Interviewer: What is the target, and what binder do we start from?

Designer: The target is a DUF4440 domain-containing protein from a Verrucomicrobiota bacterium, and the binder is a nanobody. Structures and outcomes here are all computed: a structure prediction model's interface score, not a laboratory assay, sorts the mutants, so real binding remains unknown. Numbering simply counts along each chain shown.

Target sequence: MNKTKILAVYLLLMGGNAIALTEEEAKARVIAQEKAWSDAVIHHDIAKVASLLADDFIGTDGRGFVTDKAAELKEAEPPAPDSTAPRLVREDLSDFTARIYADTAILNLANTAHFSSKGKETTIKYRRTTVWVHDSSGWRCVSFHASRVVEPPTD

Starting nanobody: QVQLQESGGGLVQSGGSLRLSCAASRNIFSINLDGWYRQAPGNQRELVASISPDGGTKYVDSVKGRFTISRDIAENTVYLQMNSLNPEDTAVYYCKGSRPGRYFTHDYWGKGTQVTVSS

Predicted structure:
């Protein structure tokens, strides 16, 4: 049985009008939210980042450190005018897989992060899983986990 | 917003003692409180004392034997006991904490507390 027909019970009951979403529409919306999060961080749109993260958000980064919403908002701030610290300059997100379980979505994706430090650009590849929950205010990320991708040597 | 709150500064005579404390605000996940820094007018901010996650401590040479850093993990509070103060210890004292974001670790600083040592 196609799970798309079950999704409507929990996601869009608000006000006097219920709107059913297909599973494919829910997947597309969550993928768009993931991309919006990346774009907001790159452009230092702190308000947008705040709107995309649940207040109880907890994540594990590619270094193995635990992060939270406050730390993600701090990271979205523009760099100090004289900073020489490394900066995130771009994320290339690809290879999305989305699975919907009632009001919860689990995304898997590839992420190539581009950093700049002292005029030199470097890249790091990650595999990321994010968890999103839908309520009356929309889809919000409640957790993520990232691991670095280690490539074997050439030859 | 993350806030660190220092207390315990003030005016003291040479040879005296002060105890500084610093706590993070209660409405967020814990900040890793890891050190005390100071800045006198016209100088750069300098490390005074640090404490690592496993409890190891480091001190700048000018305060060794006189200052002691300690931490109460349960209360998320860091302390600096300052004994045998001299006028060269006069500075604004800042506590420092850190918290990781997705890619970077971010430093958080208190507003500072003035320590003034009269001769």
């Amino acid at each position: 049985m196609n799970k798309t027909k079950i999704l409507a019970v929990y996601l869009l009951l608000m006000g006097g009008n219920a709107i059913a979403l297909t599973e494919e529409e829910a997947k597309a919306r969550v993928i768009a939210q993931e991309k919006a999060w990346s774009d907001a961080v790159i452009h230092h749109d702190i308000a947008k980042v705040a709107s995309l993260l649940a207040d109880d958000f907890i994540g594990t980064d590619g270094r193995g450190f635990v992060t939270d919403k406050a730390a993600e908002l701090k990271e979205a701030e523009p760099p100090a005018p004289d900073s020489t610290a490394p900066r995130l300059v771009r994320e290339d997100l690809s290879d999305f897989t989305a699975r919907i379980y009632a009001d919860t979505a689990i995304l898997n994706l590839a992420n190539t992060a581009h950093f700049s430090s002292k005029g030199k650009e470097t890249t790091i590849k990650y595999r990321r899983t994010t968890v999103w929950v839908h309520d009356s205010s929309g889809w919000r990320c409640v957790s993520f986990h990232a691991s670095r991708v280690v490539e074997p040597p050439t030859d | 917003q993350v806030q660190l709150q220092e207390s315990g500064g003030g005016l003291v005579q040479s040879g005296g003692s002060l105890r500084l404390s610093c706590a993070a605000s209660r409405n967020i996940f814990s900040i890793n409180l890891d050190g005390w820094y100071r800045q006198a007018p016209g100088n750069q901010r300098e490390l005074v004392a640090s404490i690592s996650p496993d409890g190891g401590t480091k001190y700048v040479d000018s305060v060794k034997g006189r200052f002691t850093i300690s931490r109460d993990i349960a209360e998320n509070t860091v302390y600096l006991q300052m004994n045998s103060l001299n006028p060269e210890d006069t500075a604004v004292y800042y506590c420092k904490g850190s918290r990781p974001g997705r890619y970077f670790t971010h430093d958080y600083w208190g507003k500072g507390t003035q320590v003034t040592v009269s001769s």

Interviewer: How does the starting design sit on the target?

Designer: In the model it leans almost entirely on CDR3. Binder Tyr103 goes deepest, against target Leu88, Ala113, Phe115 and Tyr126, with hydrogen bonds to Glu91, Asn111 and Arg128. Binder Phe104 covers Pro86, Arg87 and Phe115. Binder Arg102 forms salt bridges with target Glu72 and Glu91 and touches Trp37 and Phe144, though target Arg128, of like charge, is close. At the edge, binder Arg99 pairs with target Asp68, Pro100 meets Phe65, and His106 sits by Lys74 and Glu75.

Interviewer: The first mutant puts threonine in place of Ser52, in CDR2. What happens?

Designer: It scores level with the baseline, which stays as it is. Neither side chain makes a steady contact with the target, so this small polar exchange has little to act on.

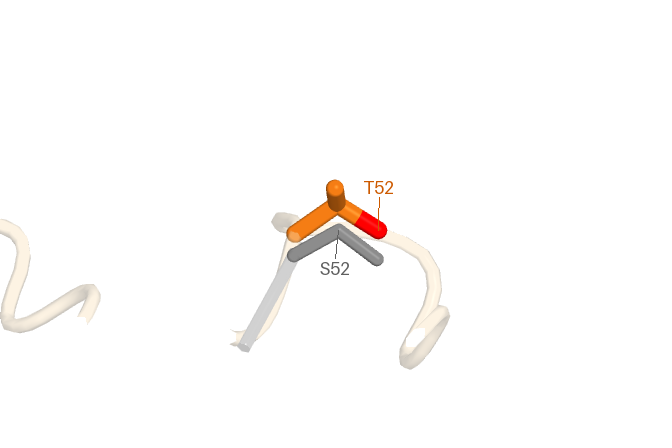
Threonine in place of Ser52, with the old side chain gray and the new one orange; no target residue (blue) is close enough to be drawn. The close-ups each come from a single predicted structure, whose polar contacts are dashed; the discussion ignores those that don't recur across predictions.

Interviewer: Now four substitutions together: leucine in place of Phe29 in CDR1, threonine in place of Ser52, and, in CDR3, glutamate in place of Arg99 and histidine in place of Asp107.

Designer: This mutant is inferior by the score, and the baseline is kept. Arg99 had a salt bridge with target Asp68; glutamate would set negative against negative, a likely contributor. The model no longer places the interface reliably, however, and the four changes can't be separated.

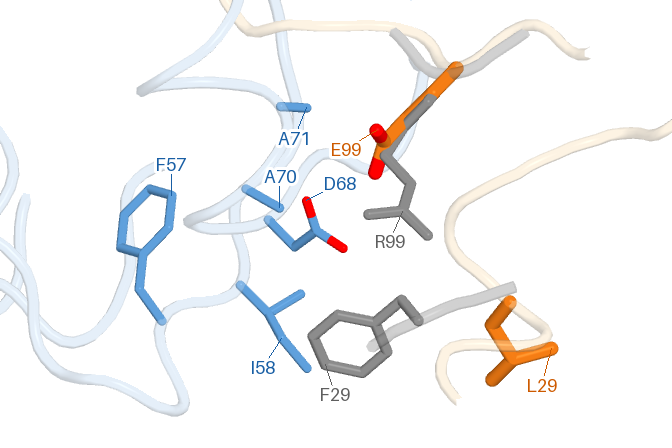
Glutamate in place of Arg99 and leucine in place of Phe29, laid onto the earlier design's pose, near target Asp68, Ala70 and Ala71.

Interviewer: What about glutamine in place of Arg99, on its own?

Designer: Predicted affinity rises, and this mutant becomes the baseline. The salt bridge to target Asp68 gives way to a hydrogen bond, while contact with Ala71 persists. In CDR1, binder Phe29 now touches Val66 and Ser30 hydrogen-bonds to Asp68. Perhaps a neutral polar side chain simply suits this edge better than a full charge.

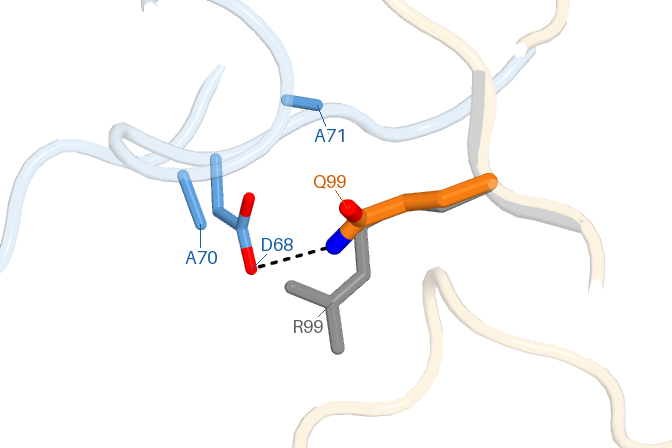
Glutamine in place of Arg99, near target Asp68, Ala70 and Ala71.

Interviewer: Next, tryptophan in place of Tyr103, at the centre of CDR3.

Designer: The mutant scores below the baseline, so Tyr103 stays. The tyrosine combines contacts with target Leu88, Ala113, Phe115 and Tyr126 with hydrogen bonds to Glu91, Asn111 and Arg128. Tryptophan is aromatic too, but bulkier and without the hydroxyl, which may be why the modelled pose becomes uncertain.

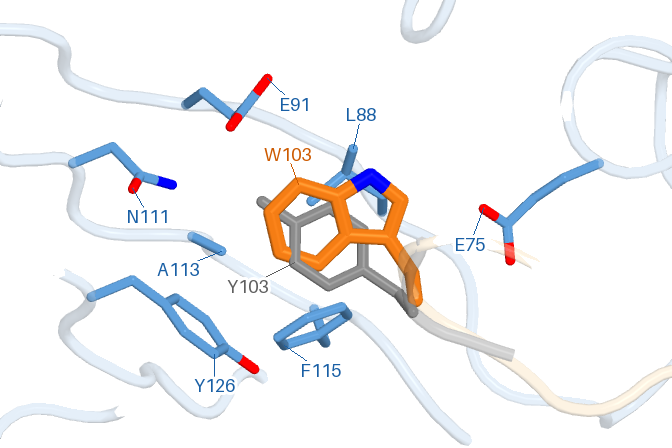
Tryptophan in place of Tyr103, among target Leu88, Glu91, Asn111, Phe115 and Tyr126.

Interviewer: And histidine in place of the same Tyr103?

Designer: That substitution is predicted to destabilize the complex, and the baseline is unchanged. Histidine is smaller and more polar than tyrosine, so it probably fills the greasy part of this pocket less well. Again the model gives no dependable placement.

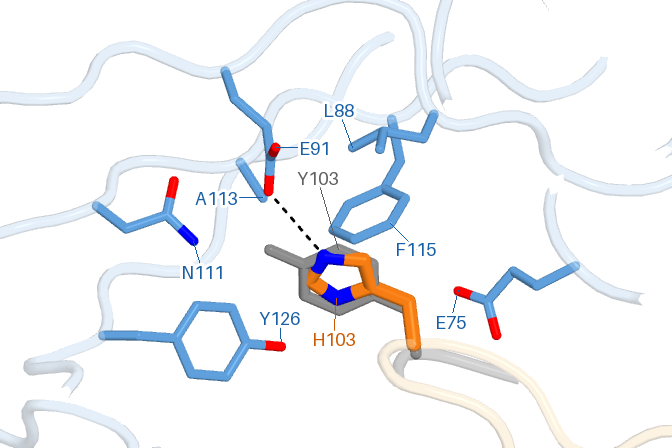
Histidine in place of Tyr103, among target Leu88, Glu91, Asn111, Phe115 and Tyr126.

Interviewer: Then a CDR3 mutant with four substitutions: leucine in place of Gln99, leucine in place of Pro100, threonine in place of Arg102 and methionine in place of Phe104.

Designer: It scores far below the baseline, which carries on. Threonine has no charge to replace the salt bridges from Arg102 to target Glu72 and Glu91, and methionine removes the aromatic ring that Phe104 lays against Pro86, Arg87 and Phe115. Those losses plausibly matter, but no single change can be blamed, and the interface is no longer confidently modelled.

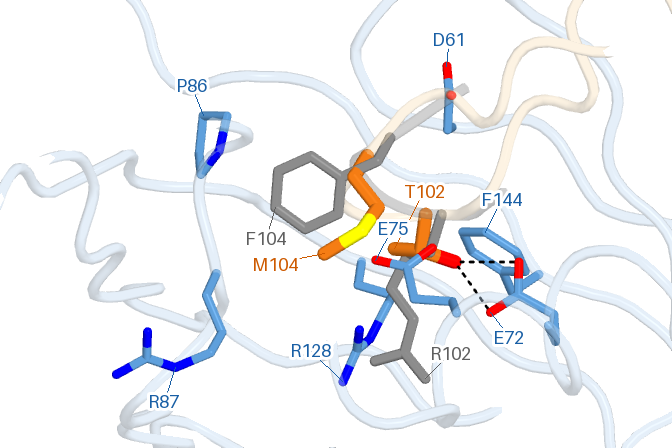
Threonine in place of Arg102 and methionine in place of Phe104, near target Glu72, Glu75, Pro86, Arg87 and Phe144.

Interviewer: Threonine in place of Phe104 alone?

Designer: Predicted affinity falls steeply, and Phe104 is retained. Its ring covers target Pro86, Arg87 and Phe115; threonine is small and polar, so it likely leaves much of that surface bare. Here one substitution is enough to cost the model its confident pose.

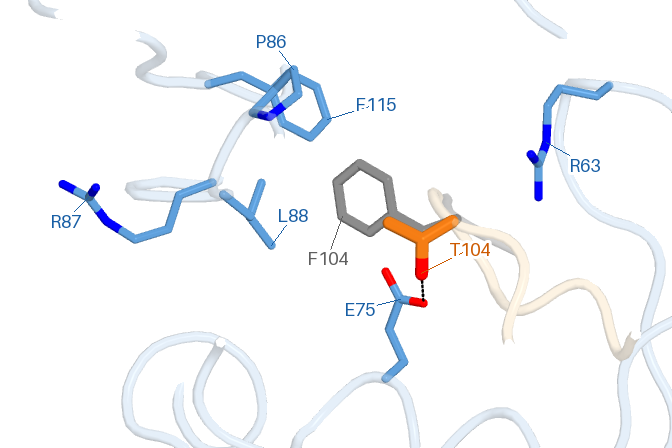
Threonine in place of Phe104, near target Glu75, Pro86, Arg87 and Phe115.

Interviewer: Moving to CDR1: leucine in place of Ile31.

Designer: This one is superior by the score and becomes the new baseline. Residue 31 has no steady target contact before or after, so any benefit is indirect. Nearby, binder Ile28 now reaches target Ala70, and Ser30 touches Thr67 and gains a backbone hydrogen bond to Asp68, while Gln99 gives up its own bond to Asp68. Why so similar a side chain should cause this, the contacts don't say.

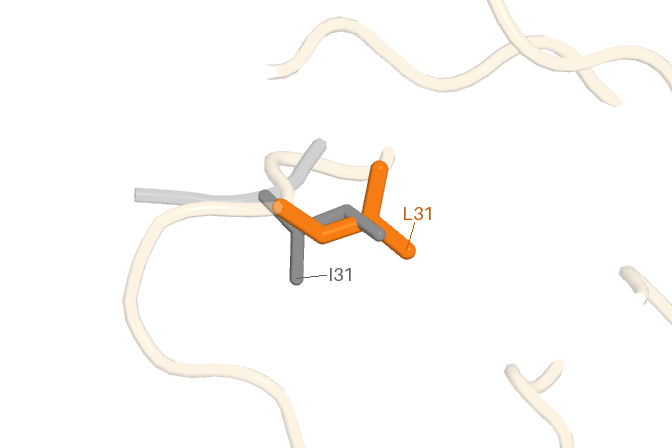
Leucine in place of Ile31; no target residue is close enough to be drawn.

Interviewer: Glutamate in place of Asp54, in CDR2?

Designer: No real change by the score, so the baseline stands. Both residues carry the same negative charge and neither steadily touches the target. Ser30's contact with target Thr67 drops out, without visible cost.

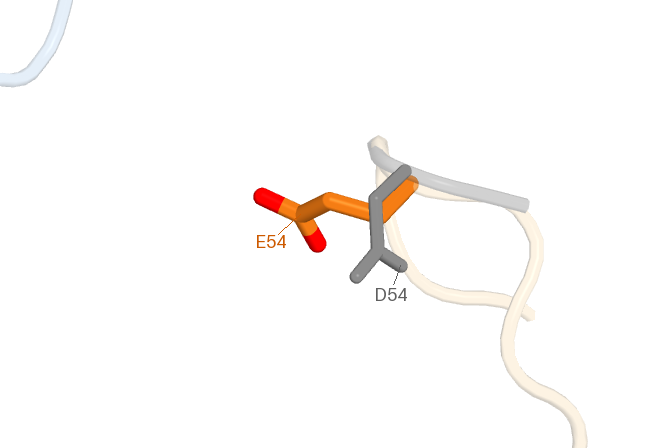
Glutamate in place of Asp54; no target residue is close enough to be drawn.

Interviewer: Back to position 99, with isoleucine in place of Gln99.

Designer: Inferior by the score, and glutamine remains. Isoleucine actually touches more, meeting target Ala70 as well as the Ala71 that glutamine already contacts. The extra greasy contact doesn't pay, perhaps because a polar side chain is preferable beside Asp68.

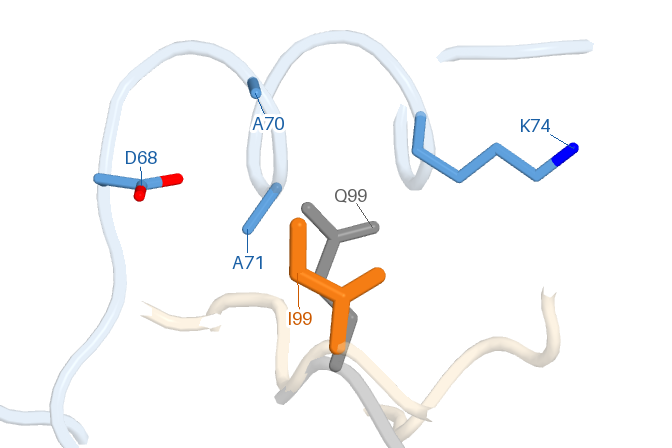
Isoleucine in place of Gln99, near target Asp68, Ala70, Ala71 and Lys74.

Interviewer: Valine in place of Asp34, in CDR1?

Designer: The mutant is predicted to destabilize the complex, and the baseline holds. Asp34 doesn't touch the target, and neither does valine, but the neighbours shift: Ile28, Phe29 and Ser30 lose contacts with target Ala70, Val66 and Thr67, while Arg26 gains a salt bridge with Asp68 and Leu31 meets Val66. Trading a charge for a greasy side chain may disturb the loop itself.

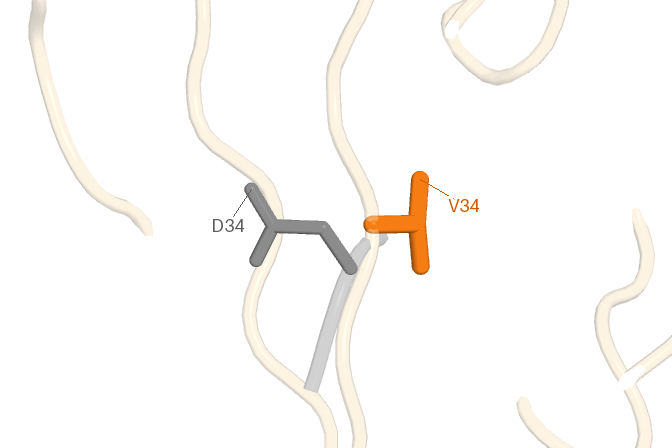
Valine in place of Asp34; no target residue is close enough to be drawn.

Interviewer: Tyrosine in place of Ile28, also in CDR1?

Designer: It scores about even with the baseline, so Ile28 is kept. Both side chains rest against target Ala70, and the larger aromatic one adds no other contact.

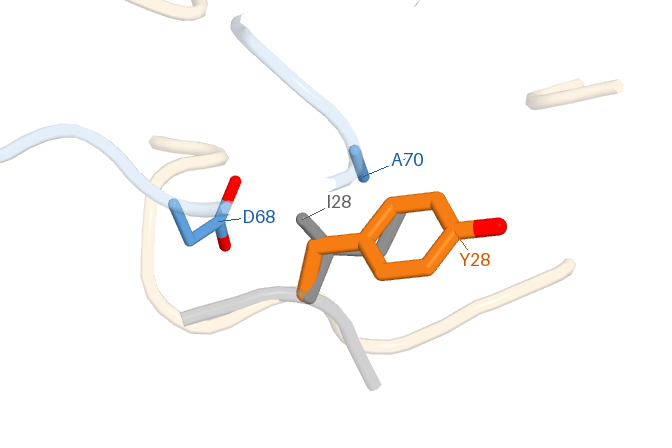
Tyrosine in place of Ile28, near target Asp68 and Ala70.

Interviewer: Another fourfold mutant: tryptophan in place of Phe29, tyrosine in place of Arg102, threonine in place of Tyr103 and arginine in place of Phe104.

Designer: It falls far below the baseline, which is untouched. Three central CDR3 side chains change at once: the positive charge facing target Glu72 and Glu91 goes, and so do both aromatic rings at 103 and 104. That probably empties the core of the interface, though the shares can't be divided, and the model finds no trustworthy pose.

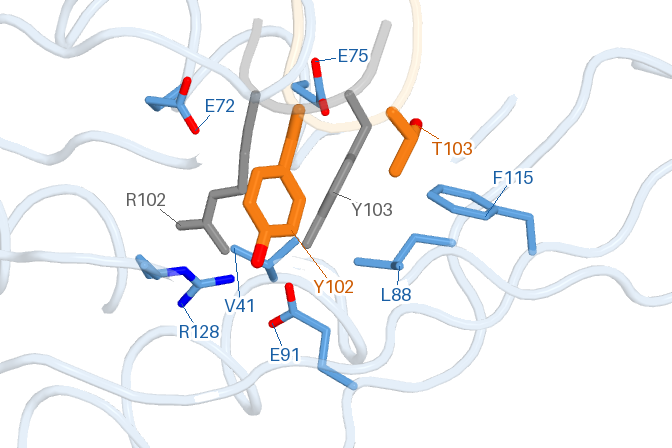
Tyrosine in place of Arg102 and threonine in place of Tyr103, laid onto the earlier design's pose, near target Glu72, Glu75, Glu91 and Arg128.

Interviewer: Now phenylalanine in place of Ile28, serine in place of Phe29, phenylalanine in place of Pro100 and tyrosine in place of His106.

Designer: This combination is predicted to stabilize the complex, and it takes over as the baseline. Phe28 keeps the contact with target Ala70; Ser29 swaps Phe29's contact with Val66 for a backbone hydrogen bond to Asp68. Phe100 still meets Phe65, and Tyr106 still touches Lys74 and Glu75 and hydrogen-bonds to Glu75. Two backbone bonds elsewhere disappear. Added aromatic surface at 100 may help, but the four substitutions were never tested apart.

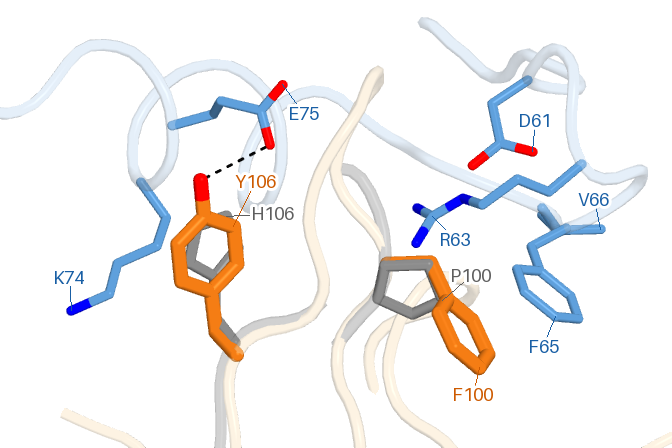
Phenylalanine in place of Pro100 and tyrosine in place of His106, near target Phe65, Val66, Lys74 and Glu75.

Interviewer: And on that baseline, tyrosine in place of Phe100, valine in place of Arg102, phenylalanine in place of Tyr106 and phenylalanine in place of Tyr108?

Designer: Predicted affinity drops sharply, and the baseline survives. Tyr100 keeps the contacts of Phe100, but Val102 can't form salt bridges with target Glu72 and Glu91, and it no longer touches Trp37. Phe106 loses the hydrogen bond to Glu75. The lost charge looks the likeliest cause, though the mutant doesn't isolate it.

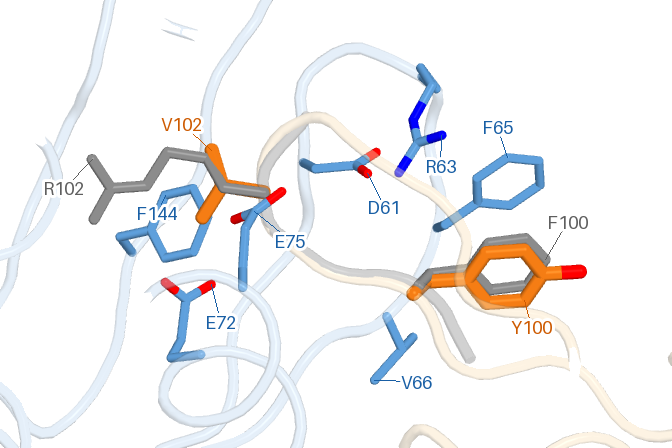
Valine in place of Arg102 and tyrosine in place of Phe100, near target Phe65, Glu72, Glu75 and Phe144.

Interviewer: So which design comes out on top?

Designer: The one with Phe28, Ser29, Leu31, Gln99, Phe100 and Tyr106. It scores far above the starting design, with an interface modelled at moderate confidence.

Final sequence: QVQLQESGGGLVQSGGSLRLSCAASRNFSSLNLDGWYRQAPGNQRELVASISPDGGTKYVDSVKGRFTISRDIAENTVYLQMNSLNPEDTAVYYCKGSQFGRYFTYDYWGKGTQVTVSS

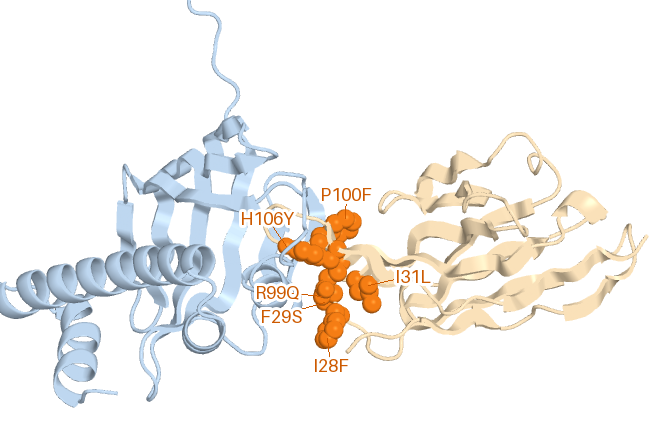
The whole final complex, target pale blue and binder pale orange, with the side chains that differ from the start as orange spheres.

Interviewer: What does this target want from a binder?

Designer: The predictions favor a CDR3 with an aromatic core. Position 103 wants tyrosine, which pairs a ring with hydrogen bonding; tryptophan and histidine each score lower alone. Position 104 wants a large aromatic such as phenylalanine, and threonine alone is very costly. Position 102 appears to want arginine, facing target Glu72 and Glu91, but every replacement there came with other changes.

At the edge near target Asp68, position 99 favors neutral, polar glutamine over arginine or isoleucine; glutamate fared poorly only in company. Phenylalanine at 100 and tyrosine at 106 belong to a favorable set, without individual proof.

In CDR1, leucine at 31 helps and valine at 34 hurts, though neither position touches the target, so residues that support the loop deserve care. Position 28 tolerates isoleucine or tyrosine equally. In CDR2, the mild swaps at 52 and 54 change little. Above all, the predictions advise against stripping the rings from 103 and 104 or, more tentatively, the positive charge from 102.